Biochemist: The target is the bacterial putative methyltransferase YcgJ.

Target sequence: MIPFDRLGPVFKAFSSLVYPRVFRTLFASSLQEVPRAGSVLDVGSGTGILSQFACKVRRDLLFTMIDPAAGMLRFAPDFARRVLGRAEDLPFPERAFDAVFAGDSMHHFSDPRRAVGELRRVLRKGGVLVVFEIDPSSLIGAMITGGEKIFREPAHFLKPGELAERLAEVGFECVVSRYDWRYAIIAHAGRG

Starting minibinder: MKEKIKKFKEASKENLEFMLKVFKESKSMSPKEKKDMLEVFDVKKEEERKLKIALLEEIEKEE

Here is the predicted structure of the unmutated complex.
Amino acid sequence: MIPFDRLGPVFKAFSSLVYPRVFRTLFASSLQEVPRAGSVLDVGSGTGILSQFACKVRRDLLFTMIDPAAGMLRFAPDFARRVLGRAEDLPFPERAFDAVFAGDSMHHFSDPRRAVGELRRVLRKGGVLVVFEIDPSSLIGAMITGGEKIFREPAHFLKPGELAERLAEVGFECVVSRYDWRYAIIAHAGRG
Amino acid sequence: MKEKIKKFKEASKENLEFMLKVFKESKSMSPKEKKDMLEVFDVKKEEERKLKIALLEEIEKEE
Repeated sequence: MIPFDRLGPVFKAFSSLVYPRVFRTLFASSLQEVPRAGSVLDVGSGTGILSQFACKVRRDLLFTMIDPAAGMLRFAPDFARRVLGRAEDLPFPERAFDAVFAGDSMHHFSDPRRAVGELRRVLRKGGVLVVFEIDPSSLIGAMITGGEKIFREPAHFLKPGELAERLAEVGFECVVSRYDWRYAIIAHAGRG
Repeated sequence: MKEKIKKFKEASKENLEFMLKVFKESKSMSPKEKKDMLEVFDVKKEEERKLKIALLEEIEKEE
């Protein structure tokens, strides 16, 4: 297995292509809303790329990462708690987290409606959800989602408006930001 | 410093285990039982938060 440290330079180079400066700035701004030593959940975290960015901005935060692939979690950084699981059935109590992140993971959820409900359930009132995804309505996004043969079982790539609508149905207030073939949604849970 | 790091890591692991236990048992809990368990979780979460803050404050002093 390749140690995470030795992948660091390659990782940084590719992160700028996937998370341009505008999205990193947006993410950092959203993190300012999280209380000191607040608890955050990285859903479909893979090796934890979003949590690593967040940790650089907010070392005080308490990170939990969840992903169905045990192999991906083994390479995740030690600063985060790691849980094997799926977004459709999050093994956490309601309102357990001050913020939730989902980076390029929602299109892999087998039941997006159930997953969105779970994201709302585990997030405290007034908490923030940050989503980064591929825009299938963009030219480059359509080519990636439709033209690559890596999708033998279709992923559920949602257009920005479709995902924002699904989030609104469970009580999120969404701001959509588009950038080229990518989009971000900053979604706030109602305070009630 | 090392003792505070160890204490925080133990509390963090314990709180994760508690969260997973509540999830695993939640199918058999009444709404009252769930509420009671969530109150216990809130106390544990605050304890973990306080330990993290204390650790950060010690790090800042040594810089």

Structural biologist: All structures and binding effects here are computed, and would need experiments to confirm them.

Biochemist: Rate the binder mutation Leu56→Ala as positive, negative, or null for affinity.

Structural biologist: Negative, by prediction. Leu56, on the binder's second helix, rests against target Asp60. Alanine probably falls short of it, though this variant has no reliable pose to inspect.

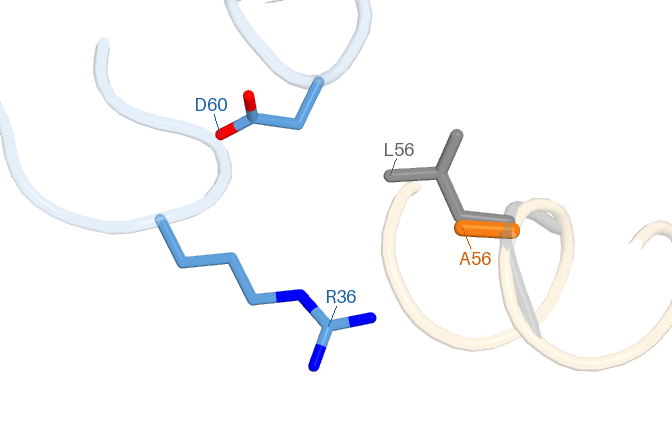
Leu56→Ala overlaid on the baseline pose near target Arg36 and Asp60, with the old side chain gray, the new one orange and target residues blue. In every panel, a dashed line is a polar contact in that particular model; a bond that most other predictions lack is treated as absent in the text.

Biochemist: Explain what Phe23→Met does to binding.

Structural biologist: It is predicted to impair binding. The ring, on the binder's first helix, lies against target Leu90 and Pro91. Flexible methionine may cover that loop less well, but the variant's placement is uncertain.

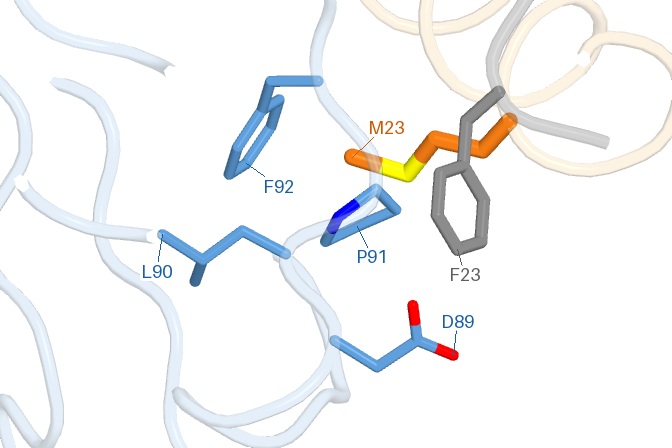
Phe23→Met overlaid on the baseline pose, with target Asp89, Leu90, Pro91 and Phe92.

Biochemist: Tell me if Phe41→Leu compromises binding.

Structural biologist: It doesn't; predicted binding strengthens greatly, making this the baseline. On the second helix, phenylalanine meets target Ala96, whereas leucine only grazes target Pro93. Binder Phe23 also gains contact with Pro93, so less bulk may let the loop settle against the first helix.

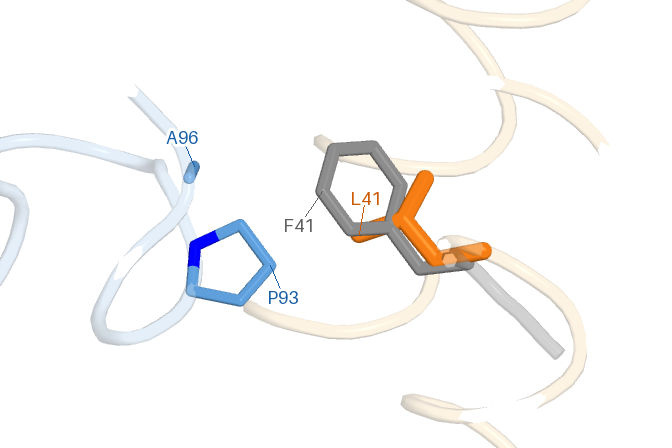
Phe41→Leu beside target Pro93 and Ala96.

Biochemist: Can I order Lys45→Gln without worrying about losing binding?

Structural biologist: Yes, binding is expected to hold steady, and the baseline stays. Lys45, on the second helix, hydrogen-bonds to the backbone of target Ala96, which glutamine hardly reaches. Binder Asn15 also loses its hydrogen bond to target Arg81, suggesting neither bond is essential.

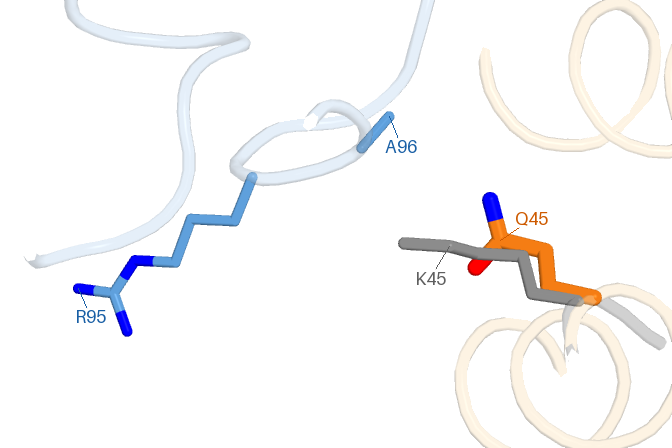
Lys45→Gln near target Arg95 and Ala96.

Biochemist: Is Met19→Val something I'd regret ordering, binding-wise?

Structural biologist: Probably; modelled binding gets much worse. Met19 reaches from the first helix to target Phe92, Pro93 and Phe97. No dependable pose emerges with valine, whose short, branched side chain may leave that hydrophobic patch unfilled.

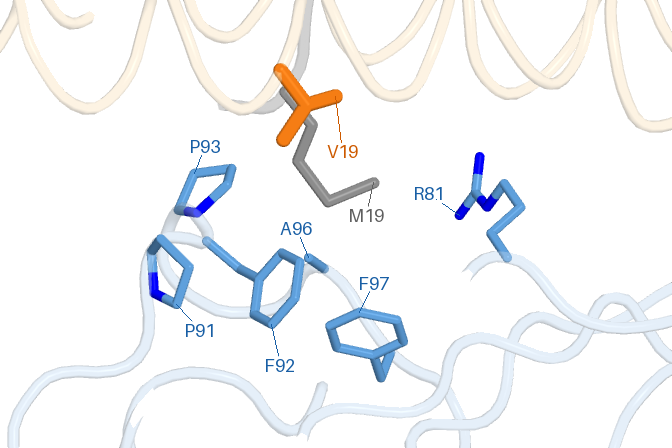
Met19→Val among target residues including Phe92, Pro93 and Phe97.

Biochemist: Does the Phe23→Tyr variant lose affinity for the target?

Structural biologist: No, it gains predicted affinity and becomes the baseline. The ring still meets target Leu90, Pro91 and Phe92, trades Pro93 for Arg121 in this model, and adds a hydrogen bond to target Asp89. Unlike methionine, tyrosine preserves the aromatic face while supplying a hydroxyl, which plausibly explains the gain.

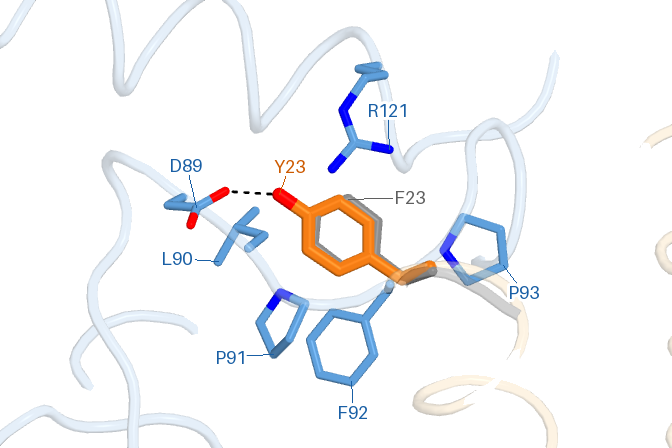
Phe23→Tyr with target Asp89 through Pro93 and Arg121.

Biochemist: Rate Glu48→Thr for affinity: positive, negative, or null?

Structural biologist: Strongly negative, the predictions say. Glu48, on the second helix, touches target Leu62 and forms a salt bridge with target Arg81. Threonine keeps only the Leu62 contact, pointing to the lost charge pair as the cause.

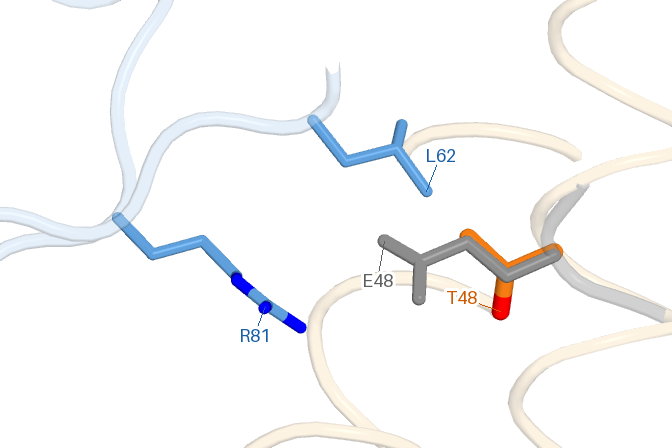
Glu48→Thr beside target Leu62 and Arg81.

Biochemist: What does Asn15→Ser do to binding?

Structural biologist: It enhances computed binding, so serine joins the baseline. Asparagine at this first-helix position hydrogen-bonds to target Arg81, while serine only brushes it. The contacts don't explain the improvement.

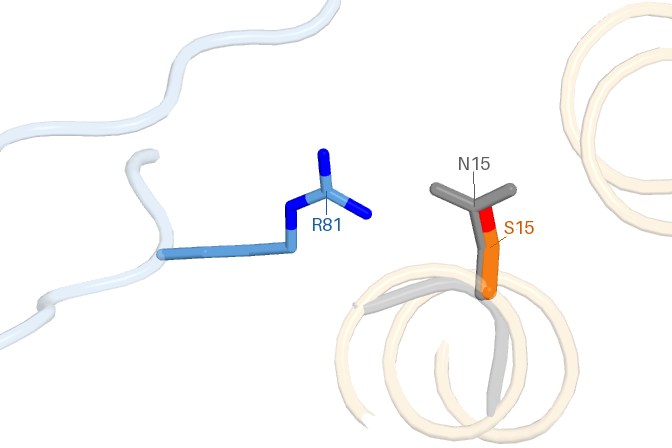
Asn15→Ser next to target Arg81.

Biochemist: Tell me whether Met19→Lys compromises binding.

Structural biologist: Yes, predicted binding is severely compromised, with no trustworthy pose. Lysine has the length valine lacks, but would bring a charge to where methionine meets target Phe92, Pro93 and Phe97. Together, the variants suggest this site needs both reach and nonpolar character.

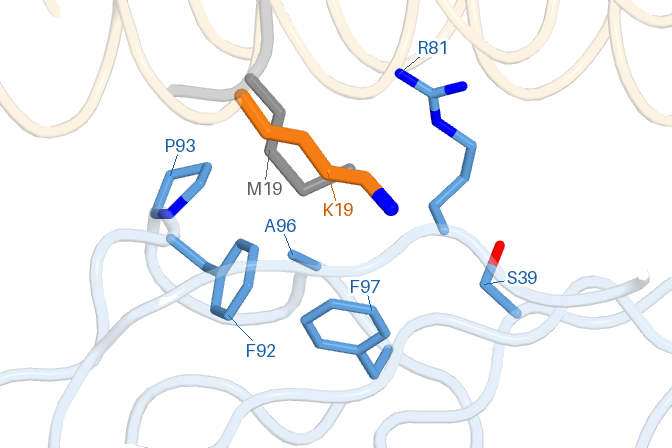
Met19→Lys with target residues including Arg81, Phe92, Pro93 and Phe97.

Biochemist: Can I order Asp42→Glu without risking binding?

Structural biologist: Yes, modelled binding stays about level. Neither side chain makes lasting contact with the target from this second-helix position, so the extra length probably matters little. The baseline keeps aspartate.

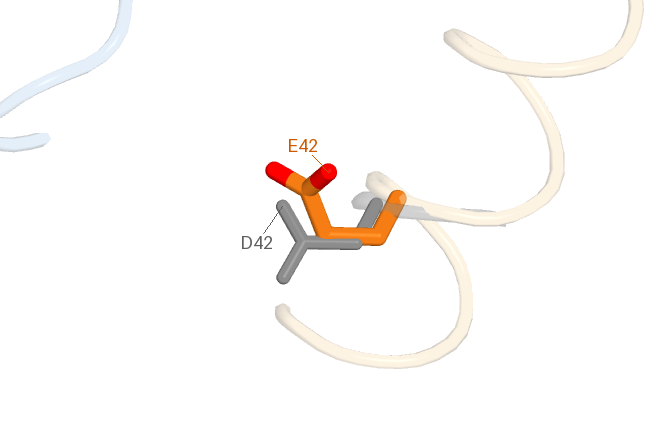
Asp42→Glu, with no target residue close enough to draw.

Biochemist: Would I regret ordering Glu48→Leu?

Structural biologist: Probably; predicted binding falls sharply. Leucine retains contact with target Leu62 but cannot form the salt bridge to target Arg81. As with threonine, packing alone seems insufficient.

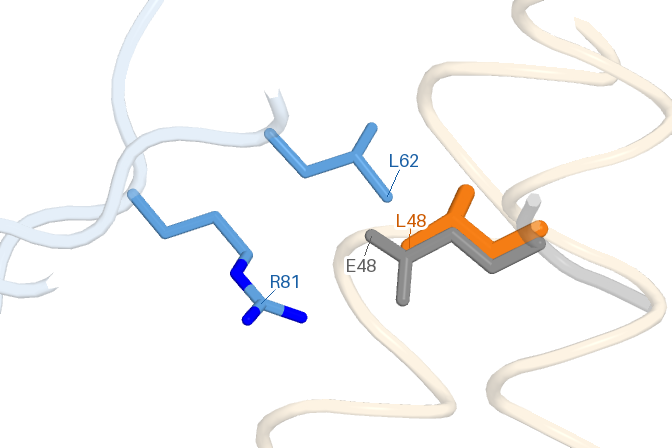
Glu48→Leu near target Leu62 and Arg81.

Biochemist: Does the Glu48→Gln variant lose affinity?

Structural biologist: Yes, computed affinity drops. Glutamine keeps the contact with target Leu62 but loses the salt bridge. Binder Ser15 gains a hydrogen bond to target Arg81, while binder Lys52 loses one to the backbone of target Leu61. Since glutamine nearly matches glutamate in shape, charge looks important; its shape and polarity may explain why it costs less than threonine or leucine.

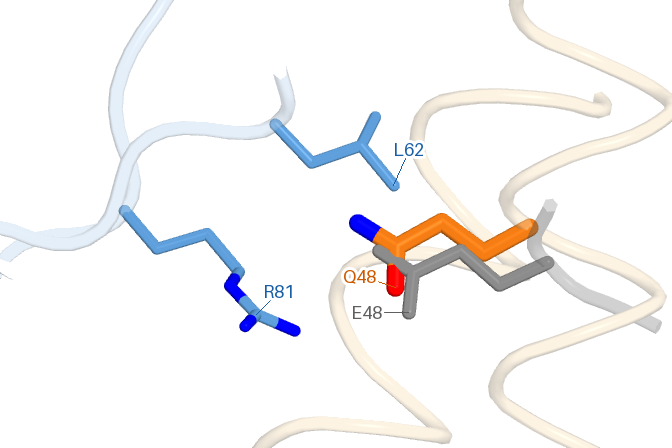
Glu48→Gln with target Leu62 and Arg81.

Biochemist: Is Lys52→Val positive, negative, or null for affinity?

Structural biologist: Negative, by a large predicted margin. From the second helix, lysine hydrogen-bonds to the backbone of target Arg59 and Leu61 and lies along Asp60 and Leu62. Valine touches target Ala37 and Leu62, but its side chain has no donor for backbone carbonyls, which likely accounts for the loss.

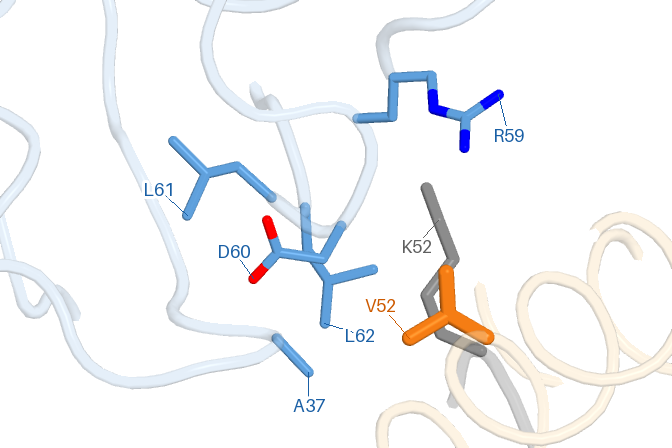
Lys52→Val with target Ala37 and Arg59 through Leu62.

Biochemist: Explain how Lys34→Arg affects binding.

Structural biologist: It leaves predicted binding essentially unchanged. Either residue forms a salt bridge from the second helix to target Glu94, so the two positive groups appear interchangeable. Lysine stays in the baseline.

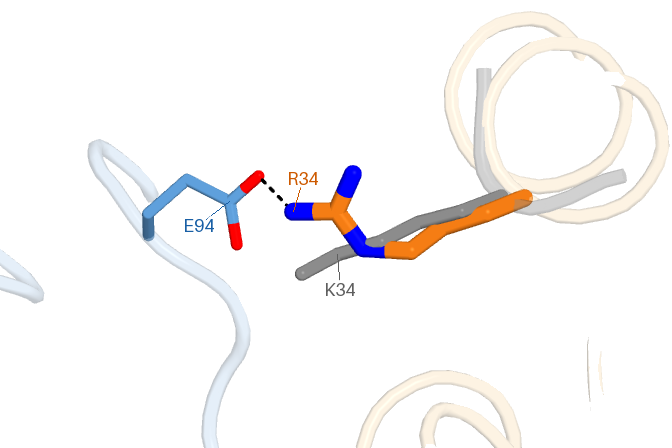
Lys34→Arg beside target Glu94.

Biochemist: Tell me if Phe8→Ser compromises binding.

Structural biologist: Yes, heavily, according to the prediction. Phe8, on the first helix, leans on Leu62 in a target strand. Small, polar serine presumably gives up that hydrophobic cover, although the variant cannot be placed with confidence.

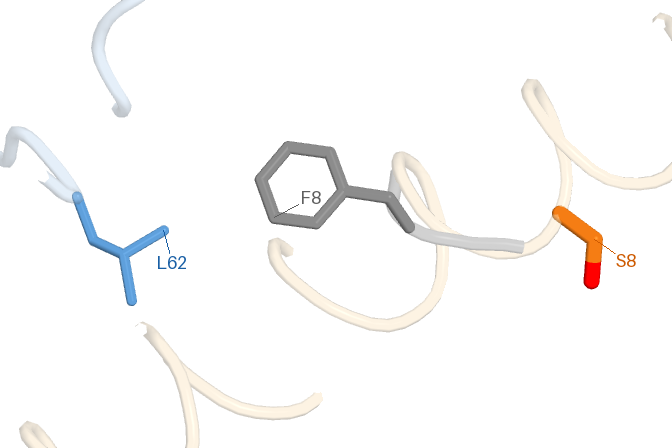
Phe8→Ser overlaid on the baseline pose near target Leu62.

Biochemist: Can I order Arg49→Asn without worrying about binding?

Structural biologist: No, binding is expected to drop steeply. Both residues contact target Ala37 from the second helix, but binder Lys52 loses its hydrogen bond to the backbone of target Arg59. Arginine may therefore help indirectly, by keeping that stretch of helix in position.

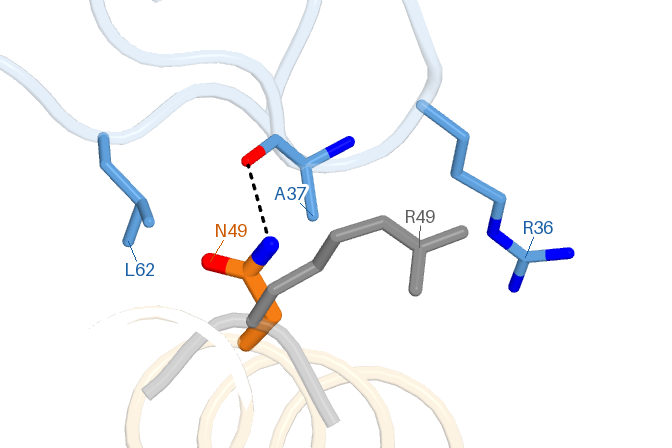
Arg49→Asn near target Arg36, Ala37 and Leu62.

Biochemist: Which design comes out best overall?

Structural biologist: The Asn15→Ser/Phe23→Tyr/Phe41→Leu variant, which has a confidently modelled interface and far better predicted binding than the start.

Final sequence: MKEKIKKFKEASKESLEFMLKVYKESKSMSPKEKKDMLEVLDVKKEEERKLKIALLEEIEKEE

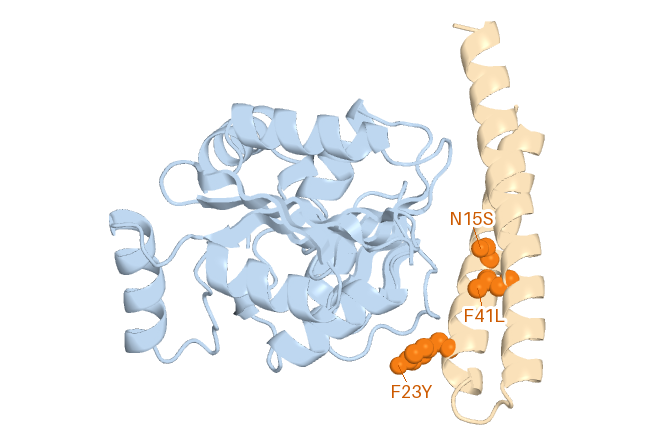
The final complex, with the target pale blue, the binder pale orange, and binder Ser15, Tyr23 and Leu41 as orange spheres.

Biochemist: What does this target want from a binder?

Structural biologist: The predictions favor nonpolar cover for the target loop from Leu90 to Phe97. That means long, uncharged methionine at binder position 19 and an aromatic ring at 23, preferably tyrosine to reach target Asp89. They also favor substantial hydrophobic side chains at binder positions 8 and 56, against target Leu62 and Asp60 respectively.

The favored polar anchors are a negative charge at binder position 48, paired with target Arg81, and lysine at 52, bonding to the target backbone at Arg59 and Leu61, with binder Arg49 kept nearby. Smaller residues do better at two binder positions, leucine at 41 and serine at 15, while 34, 42 and 45 tolerate the mutations tried.

The predictions argue against shortening or charging binder Met19, removing the ring at 23, neutralizing Glu48, or trimming Phe8, Arg49, Lys52 or Leu56.